# Shaping a minibinder against the glycerol operon regulatory protein

The target is the glycerol operon regulatory protein, or possibly one domain of it. Its site spans helices, strands and loops, mixing hydrophobic patches with charged side chains.

Target sequence: MGTSSDVPALRRGLAVLQLLATRAGPVTAGALARELGLPRSSTYHLLAELVAAGFVTHLPEERRYGLGLAAFELGSAYLRHDPLERLARPVLRSLIARTGHTAHLGILHGRETLYLLREQAPHPHATVVTDVGVRLPAQLPASGRAMLGLLPAAQVRALFPSRESFVNRTGRGPVHLPDLRRLLTAGRQRGWAVEDGYVTSGFASVAAPVADHTGHPIAAISTTFRHECEPECDETWPDLATETLRAAAELSARIGGTASPPPRTGESPVPDRRERGTRGSRTGDSRG

The starting design is a helical minibinder of 89 residues: MSREERRRKFRELERLREEFKRLVQSGAPEEEIMRVFERAIRVASELDEYAAQELLHFAMYYARDNPELKERIHKAFLREMVRRERERR

In silico complex, binder last:
């Protein structure tokens, strides 16, 4: 039996939260007790404390318990402290200053894109709804496909094993693996991913992946803008893509220069455009 | 659901999100705001779980300065998840 060096009530409360996090929605106290192997009386005591703390919400009419608002806000606070988010924020601010359009930073988690950062350009009546903490099916947004395009084909197939893997939101976008593979091949050949109304009708985006030194995708930067065409057009937006690719390269440089311990000797040079495009003091921040 | 029906529901969701934003920004009565949110979450949950999650984040952003409204939005979201689960049975 655990003793004084153990905090079983805390451990069990965390287990309740972890179980709720794996469920599609609120569950009954009986289901929680069974799944956790706890007596009903202990389960109700744990739930009462978690409800009082705001981490669980009780729906008395439905006789169910779900994650509470405090859990939502805890996750949001965590995302604000993500080191990648901090490195990317000035990069995205520069990007939106150059393009006038909303930009996002996303990462790949399984077959979903998780958005870590949004920098929003001011536009009358423009509403880009994808925000920090939103998850999207990775095959739909340009950012997701920018990252999927860097994965081995076998890994992409493992992430999307059947037609049921392909969520459709607007009536546009890939509906099976051959569709996805064609889009990924086109994006690799073009050099950036595009998406036209797959996520939200009336909006399009371009995206560039950020990869580590092994070619593994660690993030994507995307630019989102209003665009409407019917039938679906062949636009690829190379001017916006150029700016988005520059932002992705800048983030890659910041990750290599600021996220890692300083190299002992010789470091990889920055891109060789310094003789033309970079007159400023920006080759490294310090002039040391 | 057909592609045509999904497109119509998505456009309806877009309109409801804009109405929600407008009502919150104008300081409309909370009951009016909640009626719009409840319609919106119903439409979003019928589309998919990603649409519902997206709507929740959208609504939380615009309600960020109103703790009571945030709580009402959160509870309405959870109730819709229960309703959706029961409908699948």
């Amino acid at each position: 039996m655990g003793t004084s060096s153990d905090v079983p009530a805390l451990r069990r409360g965390l287990a309740v939260l972890q179980l709720l996090a794996t469920r599609a929605g609120p569950v009954t106290a009986g289901a929680l007790a069974r799944e956790l192997g706890l007596p009903r009386s202990s389960t109700y005591h744990l739930l009462a404390e978690l409800v009082a703390a705001g981490f669980v919400t009780h729906l008395p009419e439905e006789r169910r318990y779900g994650l509470g608002l405090a859990a939502f806000e805890l996750g949001s606070a965590y995302l604000r402290h993500d080191p990648l988010e901090r490195l990317a924020r000035p990069v995205l601010r520069s990007l939106i200053a150059r393009t006038g359009h909303t930009a996002h930073l996303g990462i790949l988690h399984g077959r979903e894109t998780l958005y870590l950062l949004r920098e929003q350009a001011p536009h009358p009546h423009a509403t880009v709804v994808t925000d920090v903490g939103v998850r999207l099916p990775a095959q739909l947004p340009a950012s997701g496909r920018a990252m999927l395009g860097l994965l081995p084909a076998a890994q992409v197939r493992a992430l999307f094993p059947s037609r049921e893997s392909f969520v459709n939101r607007t009536g546009r976008g890939p509906v099976h693996l051959p569709d996805l593979r064609r889009l990924l091949t086109a994006g690799r050949q073009r050099g950036w991913a595009v998406e036209d109304g797959y996520v939200t009708s009336g909006f399009a985006s371009v995206a560039a992946p950020v990869a580590d030194h092994t070619g593994h995708p660690i993030a994507a930067i995307s630019t989102t803008f209003r665009h409407e065409c019917e039938p679906e057009c062949d636009e690829t937006w190379p001017d916006l893509a150029t700016e988005t690719l520059r932002a992705a390269a800048e983030l890659s440089a910041r990750i290599g220069g600021t996220a890692s311990p300083p190299p002992r000797t010789g470091e990889s040079p920055v891109p060789d455009r310094r003789e033309r495009g970079t007159r400023g003091s920006r080759t490294g921040d310090s002039r040391g | 659901m057909s592609r045509e029906e999904r497109r119509r529901k998505f456009r309806e969701l877009e309109r409801l999100r804009e109405e929600f934003k407008r009502l919150v920004q104008s300081g409309a009565p909370e009951e009016e705001i909640m009626r719009v949110f409840e319609r919106a979450i119903r439409v979003a949950s019928e589309l998919d779980e990603y649409a519902a999650q997206e709507l929740l984040h959208f609504a939380m952003y615009y309600a960020r300065d109103n703790p009571e409204l945030k709580e009402r939005i959160h509870k309405a979201f959870l109730r819709e998840m229960v309703r959706r689960e029961r409908e699948r049975r």

All structures and binding outcomes here are computer predictions, not measurements. Each design adds substitutions to the reference, the best binder so far, and is compared with it.

## 1. Y50K+L78W+R89Q

Computed binding goes down sharply. In helix 3, Tyr50 hydrogen-bonds to the target's Glu112 and packs against its Arg135, Leu136, Pro137 and Val167. Lysine gives all this up and lies beside the target's Arg169, a like charge. Trp78 rearranges helix 4's contacts, Gln89 makes no lasting contact, and the pose shifts.

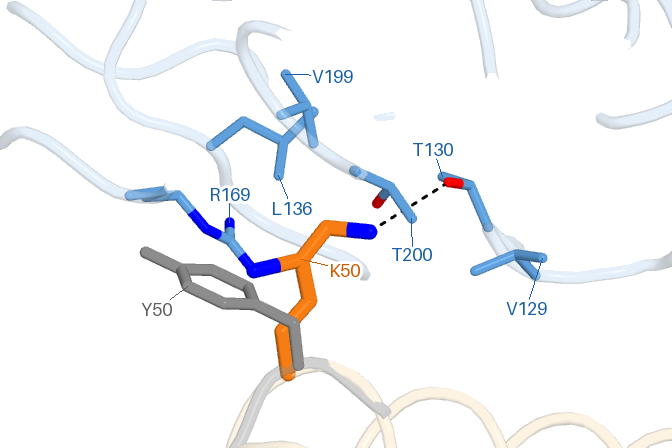
Y50K near target Leu136 and Arg169, with the old binder overlaid on the new pose (old side chain gray, new orange, target blue). Here and below, any dashes link polar atoms that lie close in one sampled model; a bond that most other predictions lack is treated as absent in the text.

## 2. L78I+R79I

This pair ranks worse in the prediction. On helix 4, Ile78 keeps the target's Pro26 and Leu59 but loses Thr57, while Ile79 cannot form arginine's salt bridge to target Glu62. Side chains branched close to the backbone may lack the reach needed here.

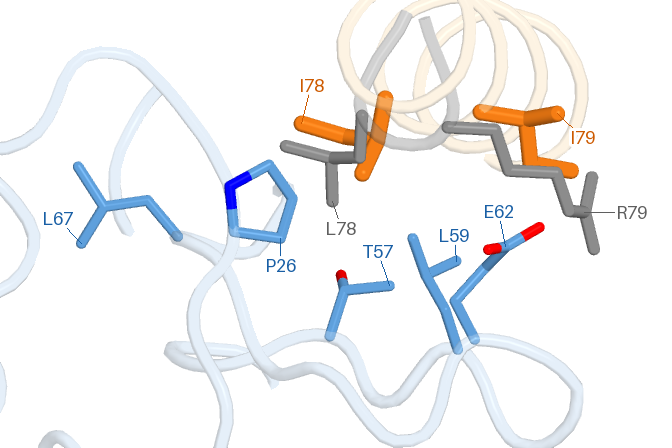
L78I+R79I beside target Pro26, Thr57, Leu59 and Glu62.

## 3. R17A+M81Q

The predicted effect is positive, and this becomes the reference. Met81 only grazes the target's Ala24–Pro26 loop, whereas glutamine hydrogen-bonds to the Ala24 backbone and packs on Gly25 and Pro26. That plausibly outweighs Ala17's reduced packing on target Val129 in helix 1, though neither change is tested alone.

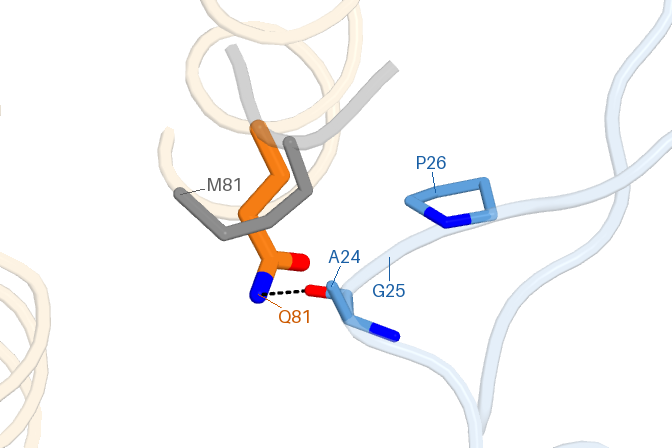
M81Q against target Ala24, Gly25 and Pro26.

## 4. E18D+Y50V

These substitutions are expected to hurt. Asp18 preserves the hydrogen bond to target Thr127, so suspicion falls on Val50, which touches only the target's Arg169 and abandons its Arg135–Pro137 stretch. The binder's neighboring Gln53 also loses its contacts.

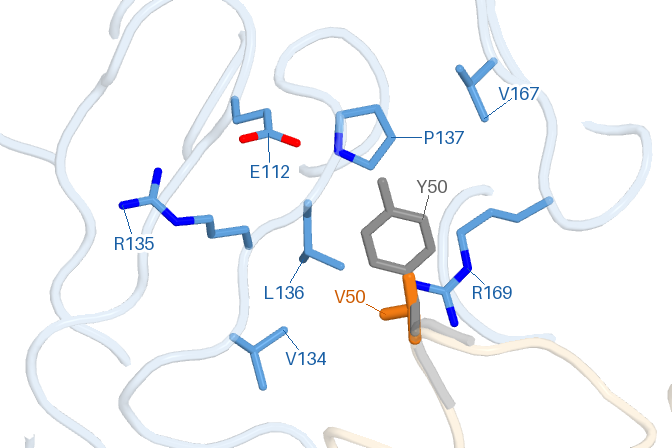
Y50V with target Arg135, Leu136, Pro137 and Arg169.

## 5. A51L+R86S

The design comes out behind in the prediction. Leu51 adds bulk to helix 3 without gaining firm packing. At the end of helix 4, serine seems too short to replace Arg86's hydrogen bond to the target's Glu62 backbone.

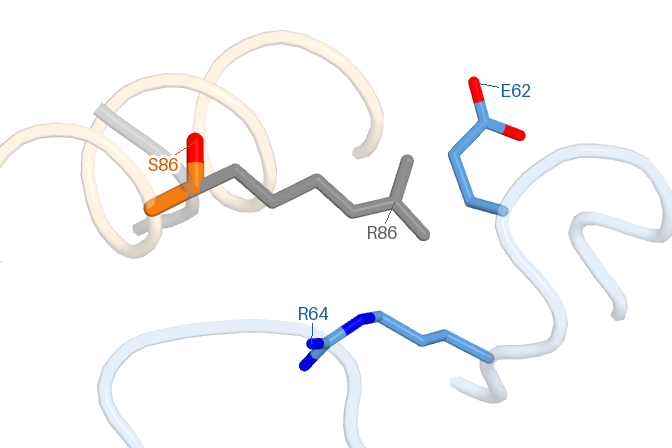
R86S near target Glu62 and Arg64.

## 6. R79Y+R86Y

Computed binding is essentially unchanged, so the reference stays. Tyr79 trades the salt bridge with target Glu62 for a hydrogen bond to target Glu61, and Tyr86 hydrogen-bonds to Glu62. Long polar side chains apparently serve this acidic edge without a positive charge.

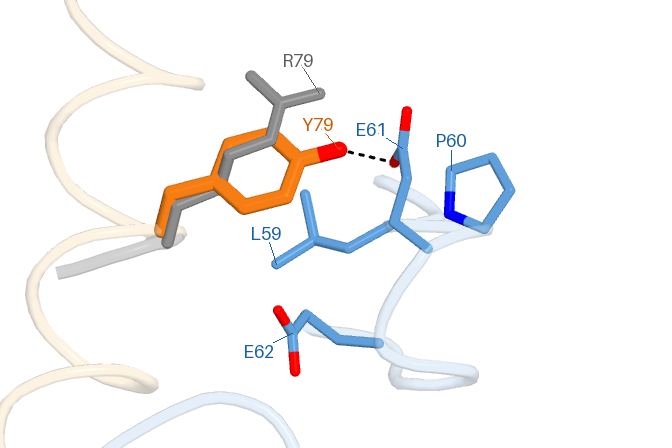
R79Y alongside target Leu59, Glu61 and Glu62.

## 7. F58Y+R79P

Here the predicted effect is negative. Tyr58 packs on the target's Thr127 and Val129 just as phenylalanine does. Pro79 loses target Glu62 and probably distorts helix 4, which would explain why the binder's Gln81 slips off target Gly25 and Pro26.

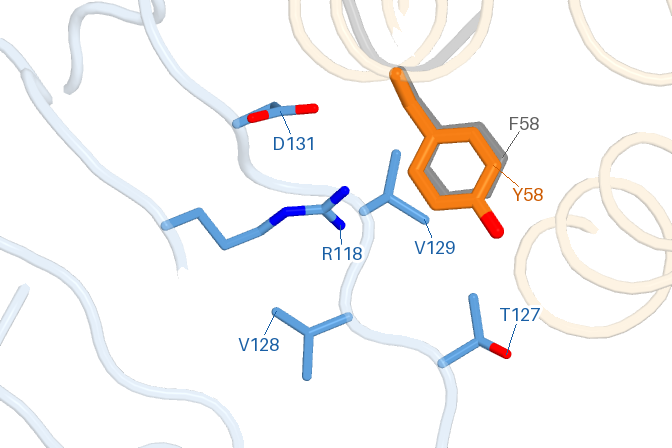
F58Y against target Thr127 and Val129.

## 8. K21I+K75E

The prediction hardly moves, and neither substitution is kept. Position 21 only brushes the target with either side chain. Glu75 gives up lysine's packing on target Thr57, apparently at little cost.

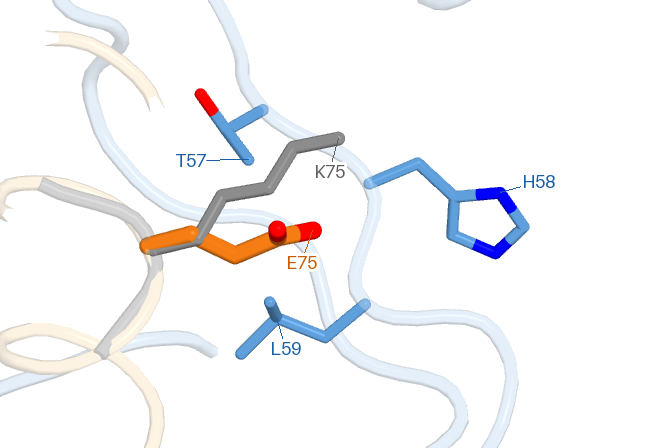
K75E near target Thr57, His58 and Leu59.

## 9. R7K+H74W+K75R

This design comes out ahead in the prediction and is the new reference. Trp74 keeps histidine's hydrogen bond to the target's Leu67 backbone, while its larger ring extends the packing from Gly68 and Leu69 to Leu67 and Phe72. Arg75 adds a hydrogen bond to the target's His58 backbone. Lys7 retains the salt bridge to target Glu230 and no longer sits near the like-charged Arg172. Any of these could contribute.

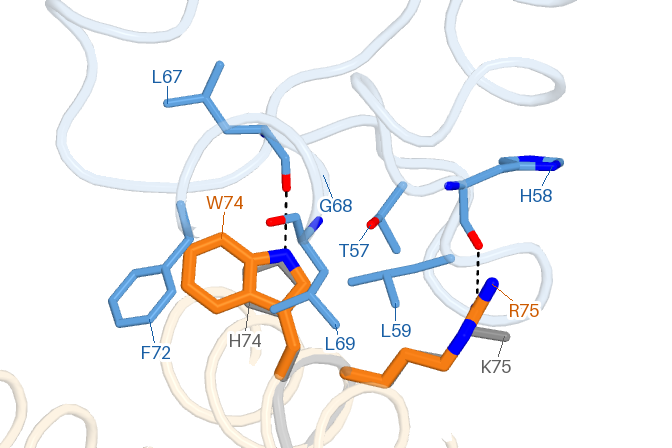
H74W+K75R with target Thr57, His58, Leu67, Leu69 and Phe72.

## 10. A51K+Y61R

Predicted binding stays level, so the reference stands. In helix 3, Lys51 gains a hydrogen bond to target Thr200, and Arg61 a salt bridge to target Asp131. Each also approaches a target arginine, Arg169 and Arg118 respectively, and repulsion may cancel the gains.

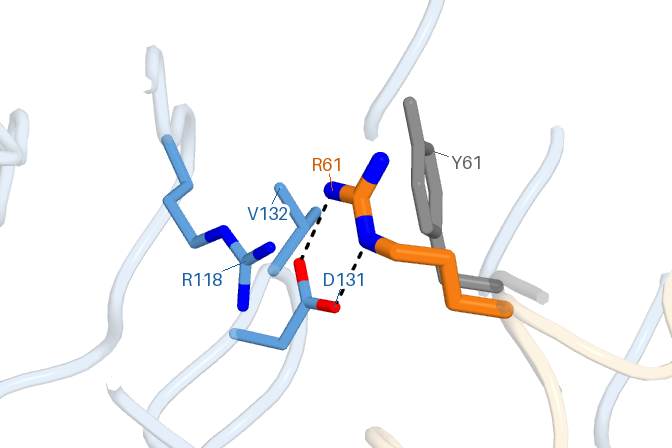
Y61R near target Arg118 and Asp131.

## 11. R6V+D48V+L78Q

Computed binding goes down steeply, and the model cannot place the binder reliably. In the reference, Arg6 hydrogen-bonds to the target's Arg169 backbone, Asp48 in a loop pairs with that arginine's charge, and Leu78 packs on target Pro26 and Thr57. Disturbing both ends of the interface may be too much, but there are no trustworthy new contacts to show which loss matters.

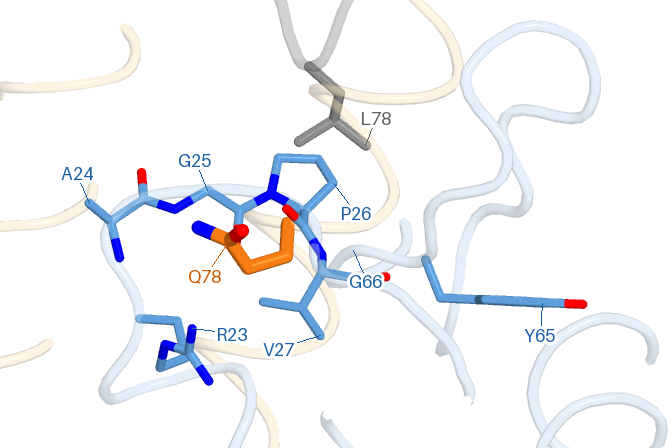
L78Q laid onto the earlier design's pose, near target Gly25 and Pro26.

## 12. R3E+E54H+K70L

The combination is expected to hurt. Each substitution removes a salt bridge to the target: position 3 with Glu230, 54 with Arg169, and 70 with Glu73. His54 finds the target's Leu136 and Arg135 backbone instead, which apparently does not compensate.

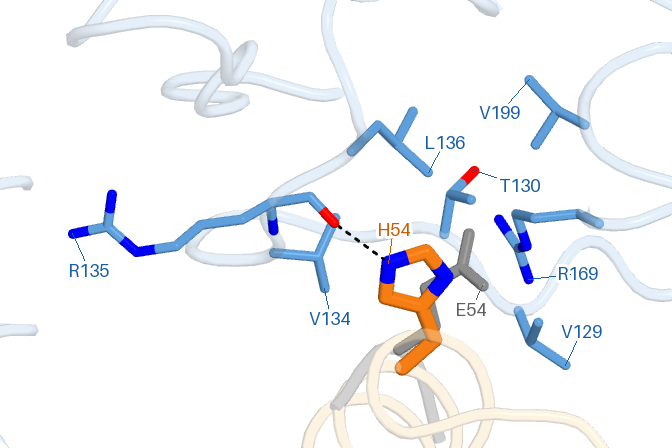
E54H among target Val134, Arg135, Leu136 and Arg169.

## 13. Y50I+A51E

This design ranks worse in the prediction. Neither new side chain holds a contact, the pose shifts, and the binder's Arg6 and Phe10 leave target Thr170. Hydrophobicity alone seems insufficient at position 50, since isoleucine lacks tyrosine's reach and hydroxyl.

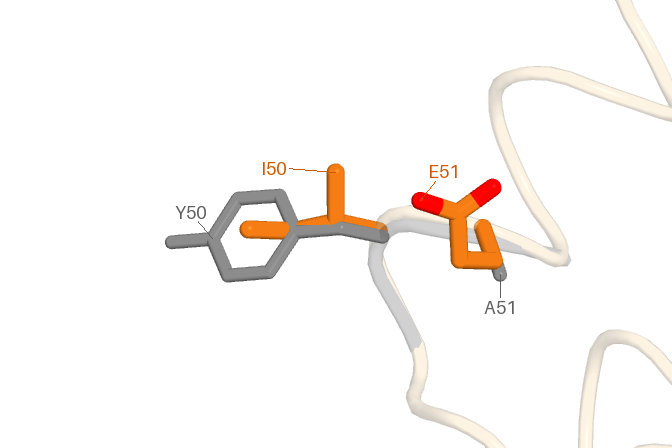
Y50I+A51E with the old binder overlaid on the new pose, where no target residue is near enough to draw.

## 14. R6I+L55V

Computed binding goes up, and both substitutions carry forward. Ile6 keeps the packing on target Thr170 but drops arginine's contacts with Arg169, while position 55 still only skims target Val129. Less positive charge near Arg169 might help, but the contacts do not clearly explain the gain.

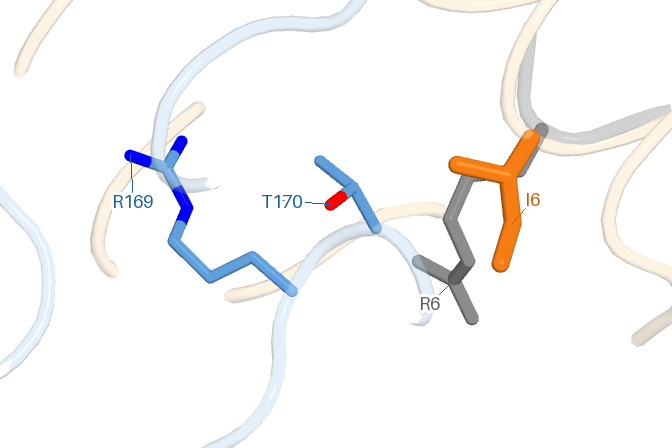
R6I beside target Arg169 and Thr170.

## 15. F10Y+E18F+E54I

The result comes out behind in the prediction. In helix 1, Tyr10 adds hydrogen bonds to the target's Arg169 and Val199 backbone, but Phe18 loses the one to target Thr127. Ile54 forfeits both the hydrogen bond to target Thr130 and the salt bridge to Arg169. The polar losses probably dominate.

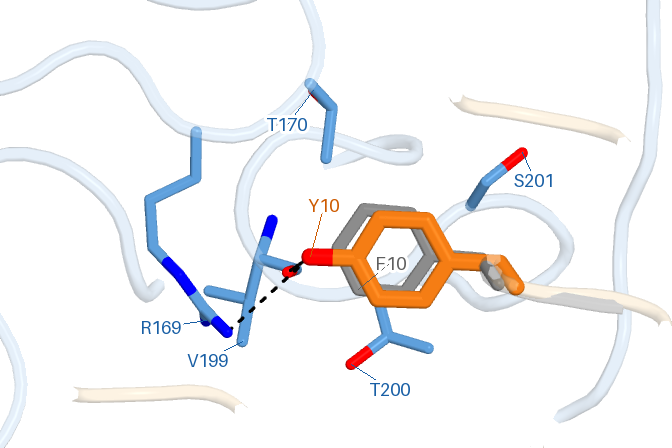
F10Y with target Arg169, Thr170, Val199, Thr200 and Ser201.

## 16. E49K+E85M

There is no appreciable predicted change, and the reference is retained. Position 49 makes no lasting contact with either charge. Met85 exchanges a salt bridge with target Arg64 for packing on target Gly25, seemingly an even trade.

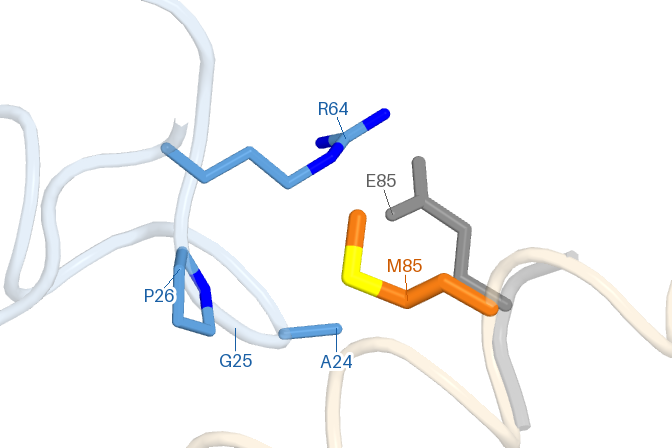
E85M near target Gly25 and Arg64.

## What this target wants

Design 14 is the best overall and ranks far better than the start in the prediction, with a confidently modelled interface. It carries R6I+R7K+R17A+L55V+H74W+K75R+M81Q.

Final sequence: MSREEIKRKFRELERLAEEFKRLVQSGAPEEEIMRVFERAIRVASELDEYAAQEVLHFAMYYARDNPELKERIWRAFLREQVRRERERR

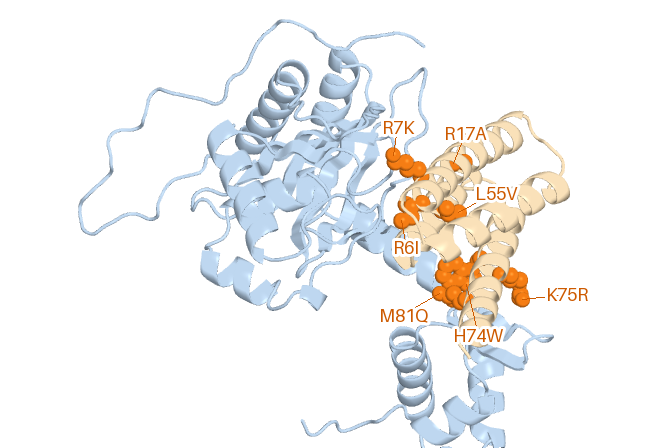
The final complex, with the target pale blue, the binder pale orange and side chains that differ from the start as orange spheres.

Because substitutions always come in groups, preferences at single positions are inferences. In helix 3, the predictions favor Tyr50, spanning the target's Glu112 and Arg135–Pro137, and acidic residues at 48 and 54 facing its Arg169. Every design replacing one of these falls behind. The binder's Leu56, His57 and Met60, never varied, cover target Phe72.

In helix 4, the predictions favor a large aromatic at 74 against the target's Leu67–Phe72 patch, leucine at 78 on its Pro26, and hydrogen-bond donors at 75 and 81 that reach its backbone. Positions 79 and 86 suit long polar residues, arginine or tyrosine, near target Glu62.

In helix 1, the favored pattern is Ile6 and Phe10 on target Thr170, basic residues at 3 and 7 toward target Glu230, and an acid at 18 for target Thr127.

The predictions argue against smaller or charged replacements for Tyr50, proline within helix 4, and removing several salt bridges at once. New positive charges beside the target's arginines bring no computed gain, even when they add contacts.